# Designing a nanobody against DndE

The target was DNA sulfur modification protein DndE from the Bacteroidota/Chlorobiota group, possibly a single domain of it.

Target sequence: MFNSVTTSEKSREIIVQLTNKLALGTENVIARIAFAYSLSKNEKLDLKSIADGKGKLYPAKVLFGDYQEIYLGMLCELYGIKLIDINLPKYVKLHIDHGLEIMAPYANNDGYDFLIRCIQEGLAEV

Starting nanobody, numbered sequentially rather than by an antibody scheme: QVKLEESGGGLVQAGRSLRLSCAASEHTVFSFLAGWFRQAPGKERESVAVIFFDAGFTSYADSVKGRFTISRDNAKKTLYLQMNSLKPEDTAVYYCAAARLGRSFRASWGQGTQVTVSS

Modelled complex:
């Protein structure tokens, strides 16, 4: 069962910047968006690529709120695994750290522009 | 298959209000991100409003801030755009789009609904 995740040191720096610039909510909301954005790329990440644990610890309830089953379900569908998989917490970390990294170039956008871009990326995938 | 259908458009005088609706075939469609877009004749399609359901975040293009409100019904099947204090510059075909969890961000267009604001 997933209980918590600790981001990388680099992710801790990125999330502060994104939180301030996007103004979409607190850091836990930005981390949640980063997780979803990473999963939207529909790409499996390699467990060997897992980054350091020198960032910030996020309990599952803080990270996903009332939507935990939906977010973890998306992850499990991507990897073909169950919620009890021993590697689930590592995949959560991988996708949060990856999501923050790919979001970092958009730190110059406000939240409106970023969210519109997410919708437009879906339209381009037609 | 998921379908989105816009409705509620029409001809109205400046200063009045309209409420647009976007009906979805499934309640899961309006669970992550959704937005309204518009296209005036001879112009590029532009974004109008966005809603991020998870955080309850809404935001708007500068041209409509304070006049337009995006929302969703309790059944999560209908997205709304309340348009108050309408101006002739708001004349356009209005489209809704949604990005869903569980697949790559995917949006679909209906045929749109025409809003015409006369002086």
């Amino acid at each position: 069962m997933f209980n918590s995740v600790t981001t990388s040191e680099k992710s801790r720096e990125i999330i502060v910047q994104l939180t301030n610039k996007l103004a979409l909510g607190t850091e836990n909301v930005i981390a949640r968006i980063a997780f979803a954005y990473s999963l939207s790329k529909n790409e499996k990440l390699d467990l060997k690529s897992i980054a350091d644990g020198k960032g910030k610890l996020y309990p599952a309830k803080v990270l996903f709120g009332d939507y935990q089953e939906i977010y973890l379900g998306m992850l499990c569908e991507l990897y073909g695994i169950k919620l009890i998989d021993i590697n689930l917490p590592k995949y959560v970390k991988l996708h949060i750290d990856h999501g923050l990294e790919i979001m970092a170039p958009y730190a110059n956008n406000d939240g409106y522009d970023f969210l519109i871009r997410c919708i437009q990326e879906g339209l381009a995938e037609v | 298959q998921v379908k989105l259908e816009e409705s509620g458009g029409g001809l109205v005088q400046a200063g009045r209000s309209l409420r647009l609706s976007c009906a979805a075939s499934e309640h899961t469609v309006f669970s992550f991100l959704a937005g309204w877009f518009r296209q005036a004749p001879g112009k590029e399609r532009e974004s109008v409003a966005v809603i991020f359901f998870d955080a309850g975040f809404t935001s708007y293009a500068d041209s409509v801030k304070g006049r337009f409100t995006i929302s969703r019904d309790n059944a999560k099947k209908t997205l709304y755009l309340q348009m108050n204090s309408l101006k002739p510059e708001d004349t356009a075909v209005y489209y809704c789009a949604a990005a869903r969890l569980g697949r790559s961000f995917r949006a679909s267009w209906g045929q749109g609904t025409q809003v015409t604001v006369s002086s």

All structures and binding outcomes here are computed predictions, untested by experiment.

## F57L/A99Q

The binder's F57, in CDR2, lay against target L24 and L115, while A99 in CDR3 grazed target I119. The swaps seemed not to matter for predicted binding, and neither was kept.

L57 held only L24, Q99 hydrogen-bonded to the backbone of target C118, and binder F105 gained contacts with target A36, L39 and M74. Gains and losses may have cancelled.

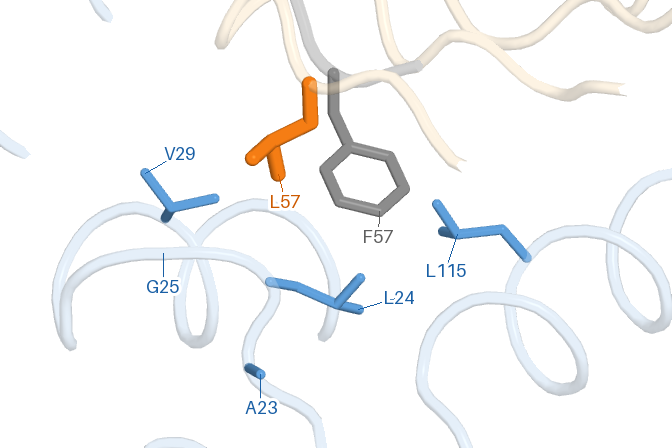
F57L near target L24, V29 and L115, with the old side chain gray, the new one orange and target residues blue. Only one of the repeated predictions is pictured each time, with dashes for its possible hydrogen bonds; the text follows the consensus of the predictions, so the two can differ.

## D54R/R106F

D54 in CDR2 formed a salt bridge with target R32, hydrogen-bonded to Y71 and touched Y67. R106 in CDR3 only brushed target G122. This design was predicted to bind far more loosely than the running best and was dropped.

It could not be placed reliably on the target. Arginine at 54 would replace an attraction to R32 with repulsion, a plausible cause, although R106F may have contributed.

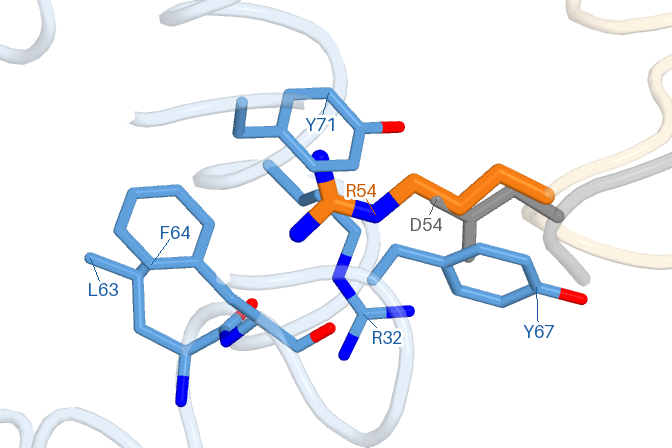
D54R laid onto the earlier pose, near target R32, Y67 and Y71.

## V50Y/F57W

In CDR2, V50 nestled against target Y112, L115 and I116, and F57 met L24 and L115. Introduced into the running best, these swaps produced a large loss in predicted binding and were discarded.

No dependable binding arrangement emerged. Both side chains grew beside the same target residue, L115, so crowding was a likely explanation.

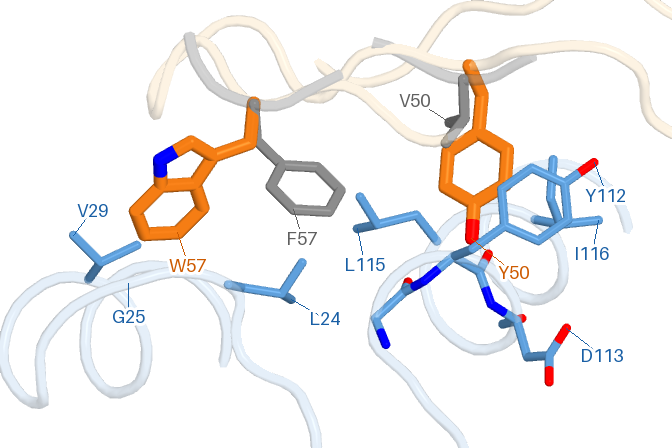
V50Y and F57W laid onto the earlier pose, near target L24, Y112, L115 and I116.

## A97L/L101W

In CDR3, A97 skimmed target I119, and L101 rested on target I70 and M74. The variant was expected to be much less able to bind, and the starting design remained the running best.

Its position on the target was uncertain. Leucine at 97 or the broad tryptophan ring at 101 may have needed more room than was available.

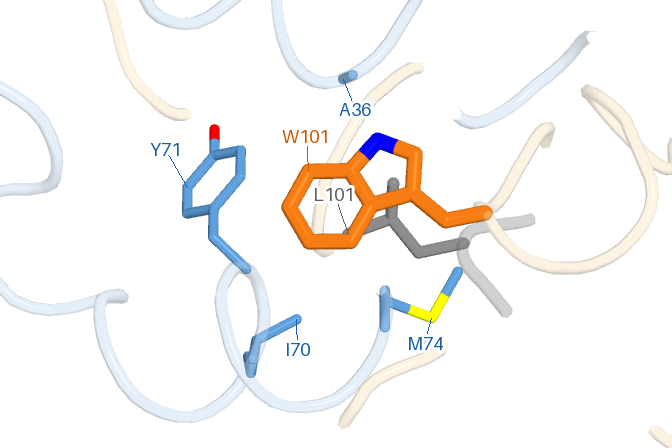
L101W near target A36, I70, Y71 and M74.

## A99L/S104G

A99 made only glancing contact with target I119, and S104, also in CDR3, hydrogen-bonded to the backbone of target S40. These swaps seemed to help predicted binding, and both entered the new running best.

L99 reached target C118 and I119, G104 made no lasting contact, and binder F105 picked up target A36. Added nonpolar burial may have outweighed the lost hydrogen bond, or glycine may have let the loop settle differently. Neither swap was tested alone.

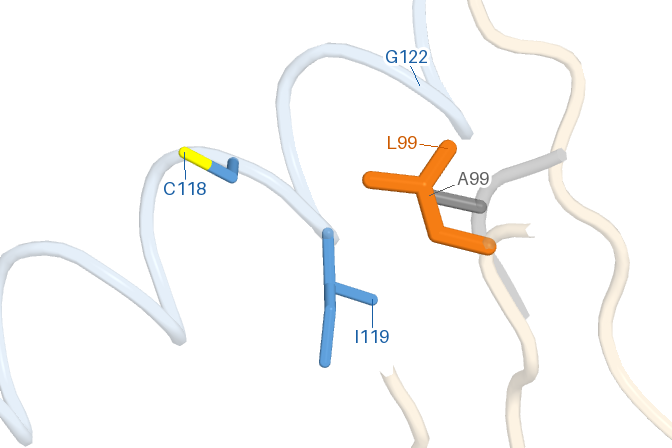
A99L near target C118, I119 and G122.

## G56S/A107V

G56 in CDR2 had no regular target partner. A107 in CDR3 lay against target G122 and L123 and shared a backbone hydrogen bond with G122. The design was modelled as far looser than the running best and was set aside.

S56 still touched nothing consistently, while V107 lost both L123 and the hydrogen bond. A branched side chain probably held the two backbones apart, though serine could also have strained the CDR2 turn.

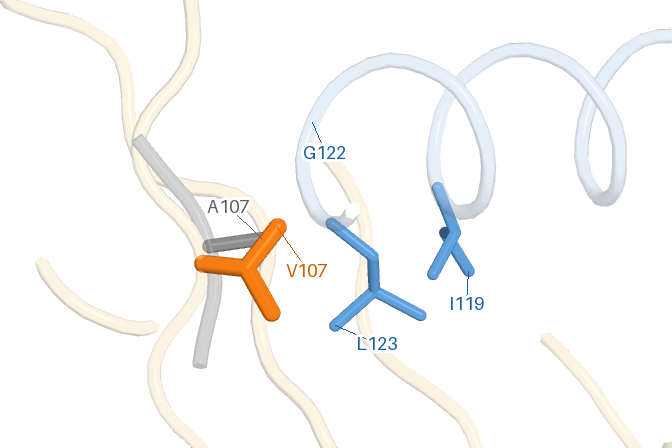
A107V near target I119, G122 and L123.

## V50F/L99K

V50 touched target Y112, L115 and I116, and the recently added L99 covered target C118 and I119. Together the swaps caused a steep fall in predicted binding, so neither was carried forward.

The model found no convincing complex. As with tyrosine, an aromatic ring at 50 may have been too large, and lysine at 99 would have brought a charge to a nonpolar patch.

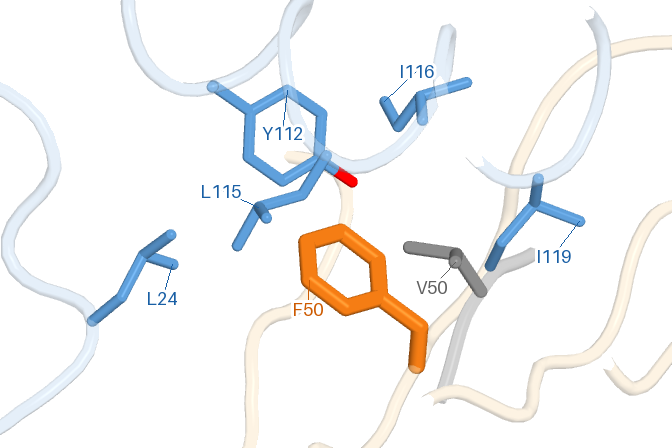
V50F near target Y112, L115 and I116.

## S59F/S108G

S59 in CDR2 sat against target Y112, and S108 in CDR3 just reached target L123. This variant was predicted to leave the binder far less able to bind and was not kept.

F59 contacted L24, Y112 and L115, while G108 stayed marginal. Binder F57 traded L115 for target G25, and binder A55 gained target V29. The contacts did not explain so large a loss, although F59 may have displaced its neighbour.

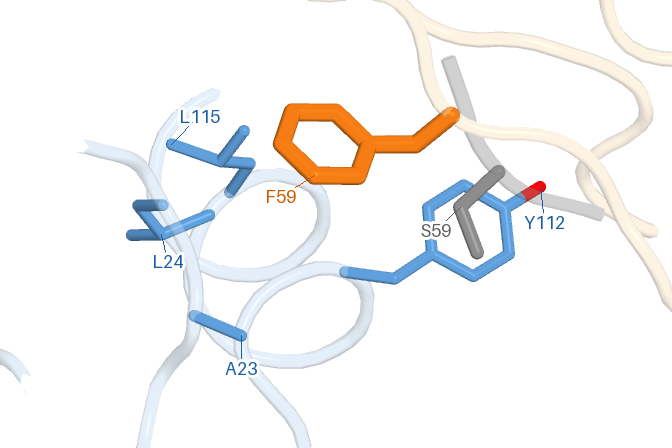
S59F near target L24, Y112 and L115.

## F57T/R103N

F57 leaned on target L24 and L115, and R103 in CDR3 formed a salt bridge with target E77. The pair seemed to hurt predicted binding, and the running best stood.

T57 kept L24 and hydrogen-bonded to its backbone but lost L115, and N103 left E77. Binder A55 gained target V29, while L99 lost target I119. The new hydrogen bond probably could not repay the lost charge pair and nonpolar contacts.

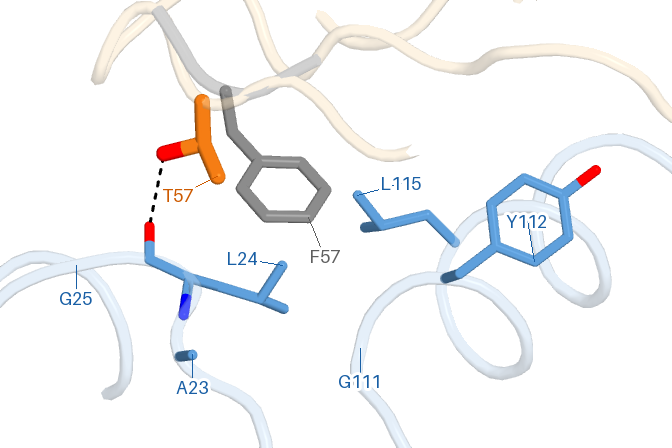
F57T near target L24, G25 and L115.

## F32M/G35W

In CDR1, F32 rested on target A36, and G35 lay at the edge of contact with target I119. The design was expected to bind much more weakly than the running best and was dropped.

The binder shifted on the target. M32 only grazed target Y71, and W35 took up L115 and I119. Binder L33 lost both of those partners and F37 lost I119, while A107 and W109 gained it. Tryptophan appeared to act as a wedge, displacing existing contacts.

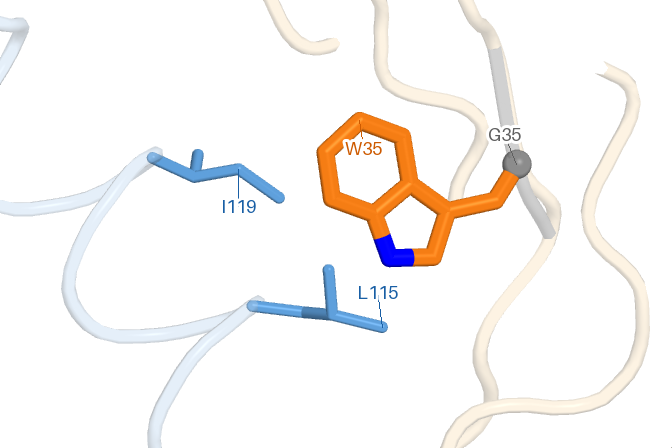
G35W near target L115 and I119, with the old binder laid onto the new pose.

## F32I/F105L

F32 met target A36, and F105 in CDR3 spanned target A36, S40 and M74. Introduced into the running best, the swaps lowered predicted binding and were discarded.

I32 merely brushed M74, and L105 retained only S40. Binder L101 lost target Y71, and the backbone bond from A107 to target G122 disappeared, although A55 gained target V29. The smaller aliphatic side chains probably covered this surface less well than the two rings.

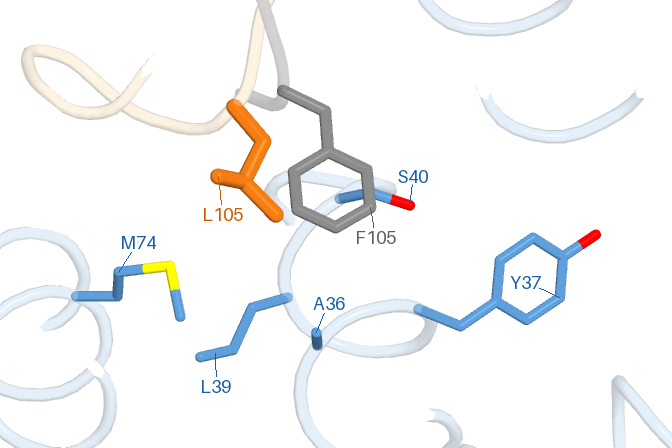
F105L near target A36, S40 and M74.

## G102L/A107L

In CDR3, G102 skimmed target M74, while A107 touched target G122 and L123 and bonded to the G122 backbone. The variant was computed to be far less able to bind, leaving the running best unchanged.

L102 found no stable partner. L107 lost all of alanine's contacts and met target I119 instead, which binder L99 lost. As with valine, extra bulk at 107 probably prevented close backbone approach, though replacing glycine 102 may also have distorted the loop.

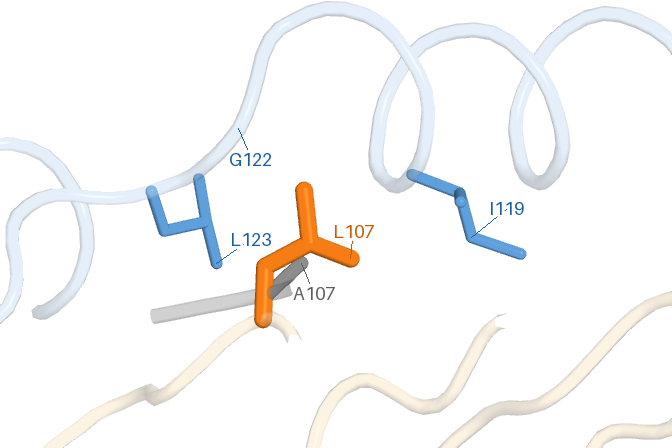
A107L near target I119, G122 and L123.

## R103F/F105N

R103 paired with target E77, and F105 covered target A36, S40 and M74. These swaps seemed to weaken predicted binding and were not kept.

F103 had no persistent contact. N105 stayed against S40 and hydrogen-bonded to its backbone and to target E125, but gave up A36 and M74. Binder A107 again lost its bond to target G122. The new polar contacts apparently could not replace a salt bridge and an aromatic ring.

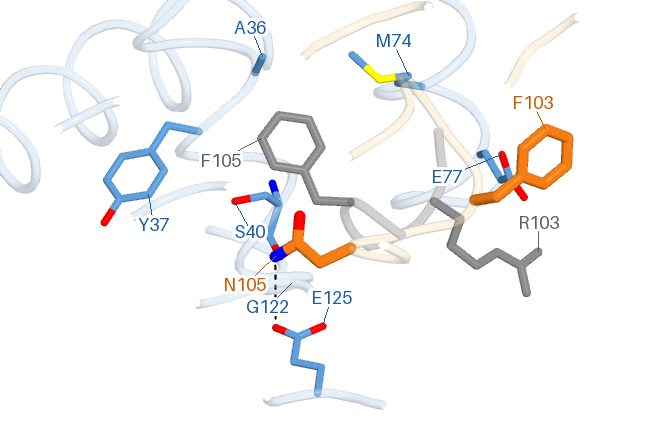
F105N and R103F near target A36, S40, M74, E77 and E125.

## F52Y/L101I

F52 in CDR2 contacted target V29, I33 and L115, and L101 lay across target I70, Y71 and M74. The design was predicted to be looser than the running best and was set aside.

Y52 retained only I33, and I101 lost I70. Both swaps were conservative, but a hydroxyl may have suited this nonpolar surface poorly, and isoleucine's earlier branch may have shortened its reach.

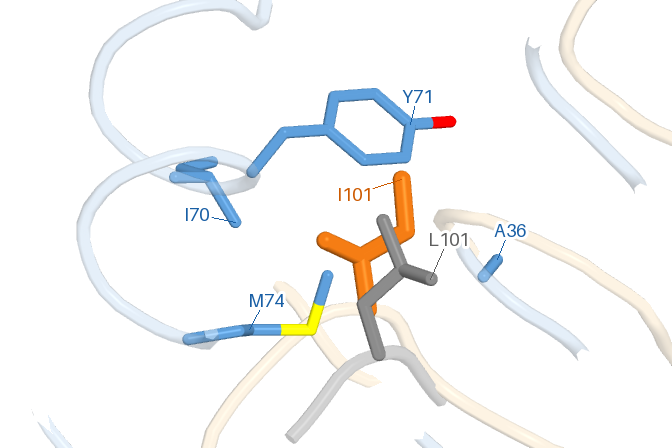
L101I near target I70, Y71 and M74.

## S31I/F57I

S31 in CDR1 had no consistent target contact, and F57 sat against target L24 and L115. Introduced into the running best, the swaps produced a gain in predicted binding, and both were carried forward.

I57 kept L24 and exchanged L115 for V29. I31 remained without a partner, but its neighbour F30 gained target Y67, I70 and Y71. Binder L101 lost I70, and F105 lost target A36. I31 may have repositioned CDR1, and I57 may have fitted its site better, but their contributions could not be separated.

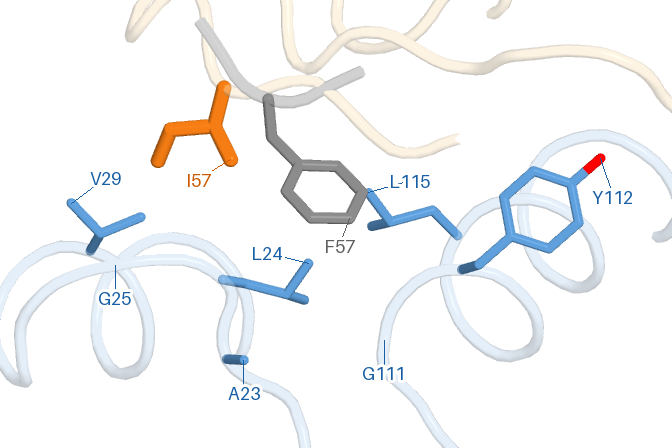
F57I near target L24, V29 and L115.

## G35K/A97S

Binder G35 and A97 each made only faint contact with target I119. The variant was expected to leave the binder much less able to bind and was discarded.

K35 pressed against I119, while S97 stayed peripheral. Binder F37 lost target I116 and I119, and F32 lost target Y71. Like tryptophan, lysine at 35 probably intruded on space that its neighbours needed, here adding a charge as well.

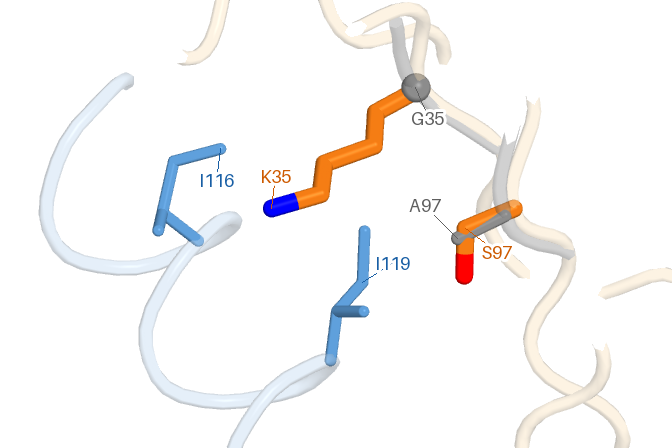
G35K and A97S near target I116 and I119.

## The final design

The best design combined S31I/F57I/A99L/S104G. It was predicted to bind far better than the start, with a confidently modelled interface.

Final sequence: QVKLEESGGGLVQAGRSLRLSCAASEHTVFIFLAGWFRQAPGKERESVAVIFFDAGITSYADSVKGRFTISRDNAKKTLYLQMNSLKPEDTAVYYCAALRLGRGFRASWGQGTQVTVSS

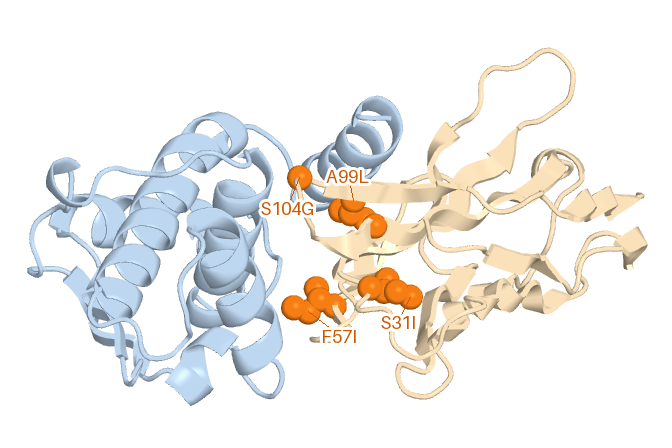
The final complex, with the target pale blue, the binder pale orange and side chains that differ from the start as orange spheres.

## What the target wants from a binder

The predictions favored close nonpolar coverage of the target's helices. Binder L33, F37, V50 and L99 covered the stretch from target Y112 to I119, with framework S47 and V48 hydrogen-bonding to Y112 and W109 meeting L123. Binder F52 and I57 covered target L24, V29 and I33, while F30, F32, L101 and F105 served the surface around target A36, S40, Y71 and M74. The preferred designs had phenylalanine at 32, 52 and 105, leucine at 99 and 101, and isoleucine at 57.

They also favored keeping two charge pairs, binder D54 with target R32 and binder R103 with target E77, along with the backbone bond between binder A107 and target G122.

Because swaps came in pairs, the lessons for single positions remain inferences. The predictions argued for glycine at 35 and alanine at 97 and 107, and against aromatic rings at 50 and 59, positive charge at 35, 54 or 99, and trading broad nonpolar contact for new hydrogen bonds.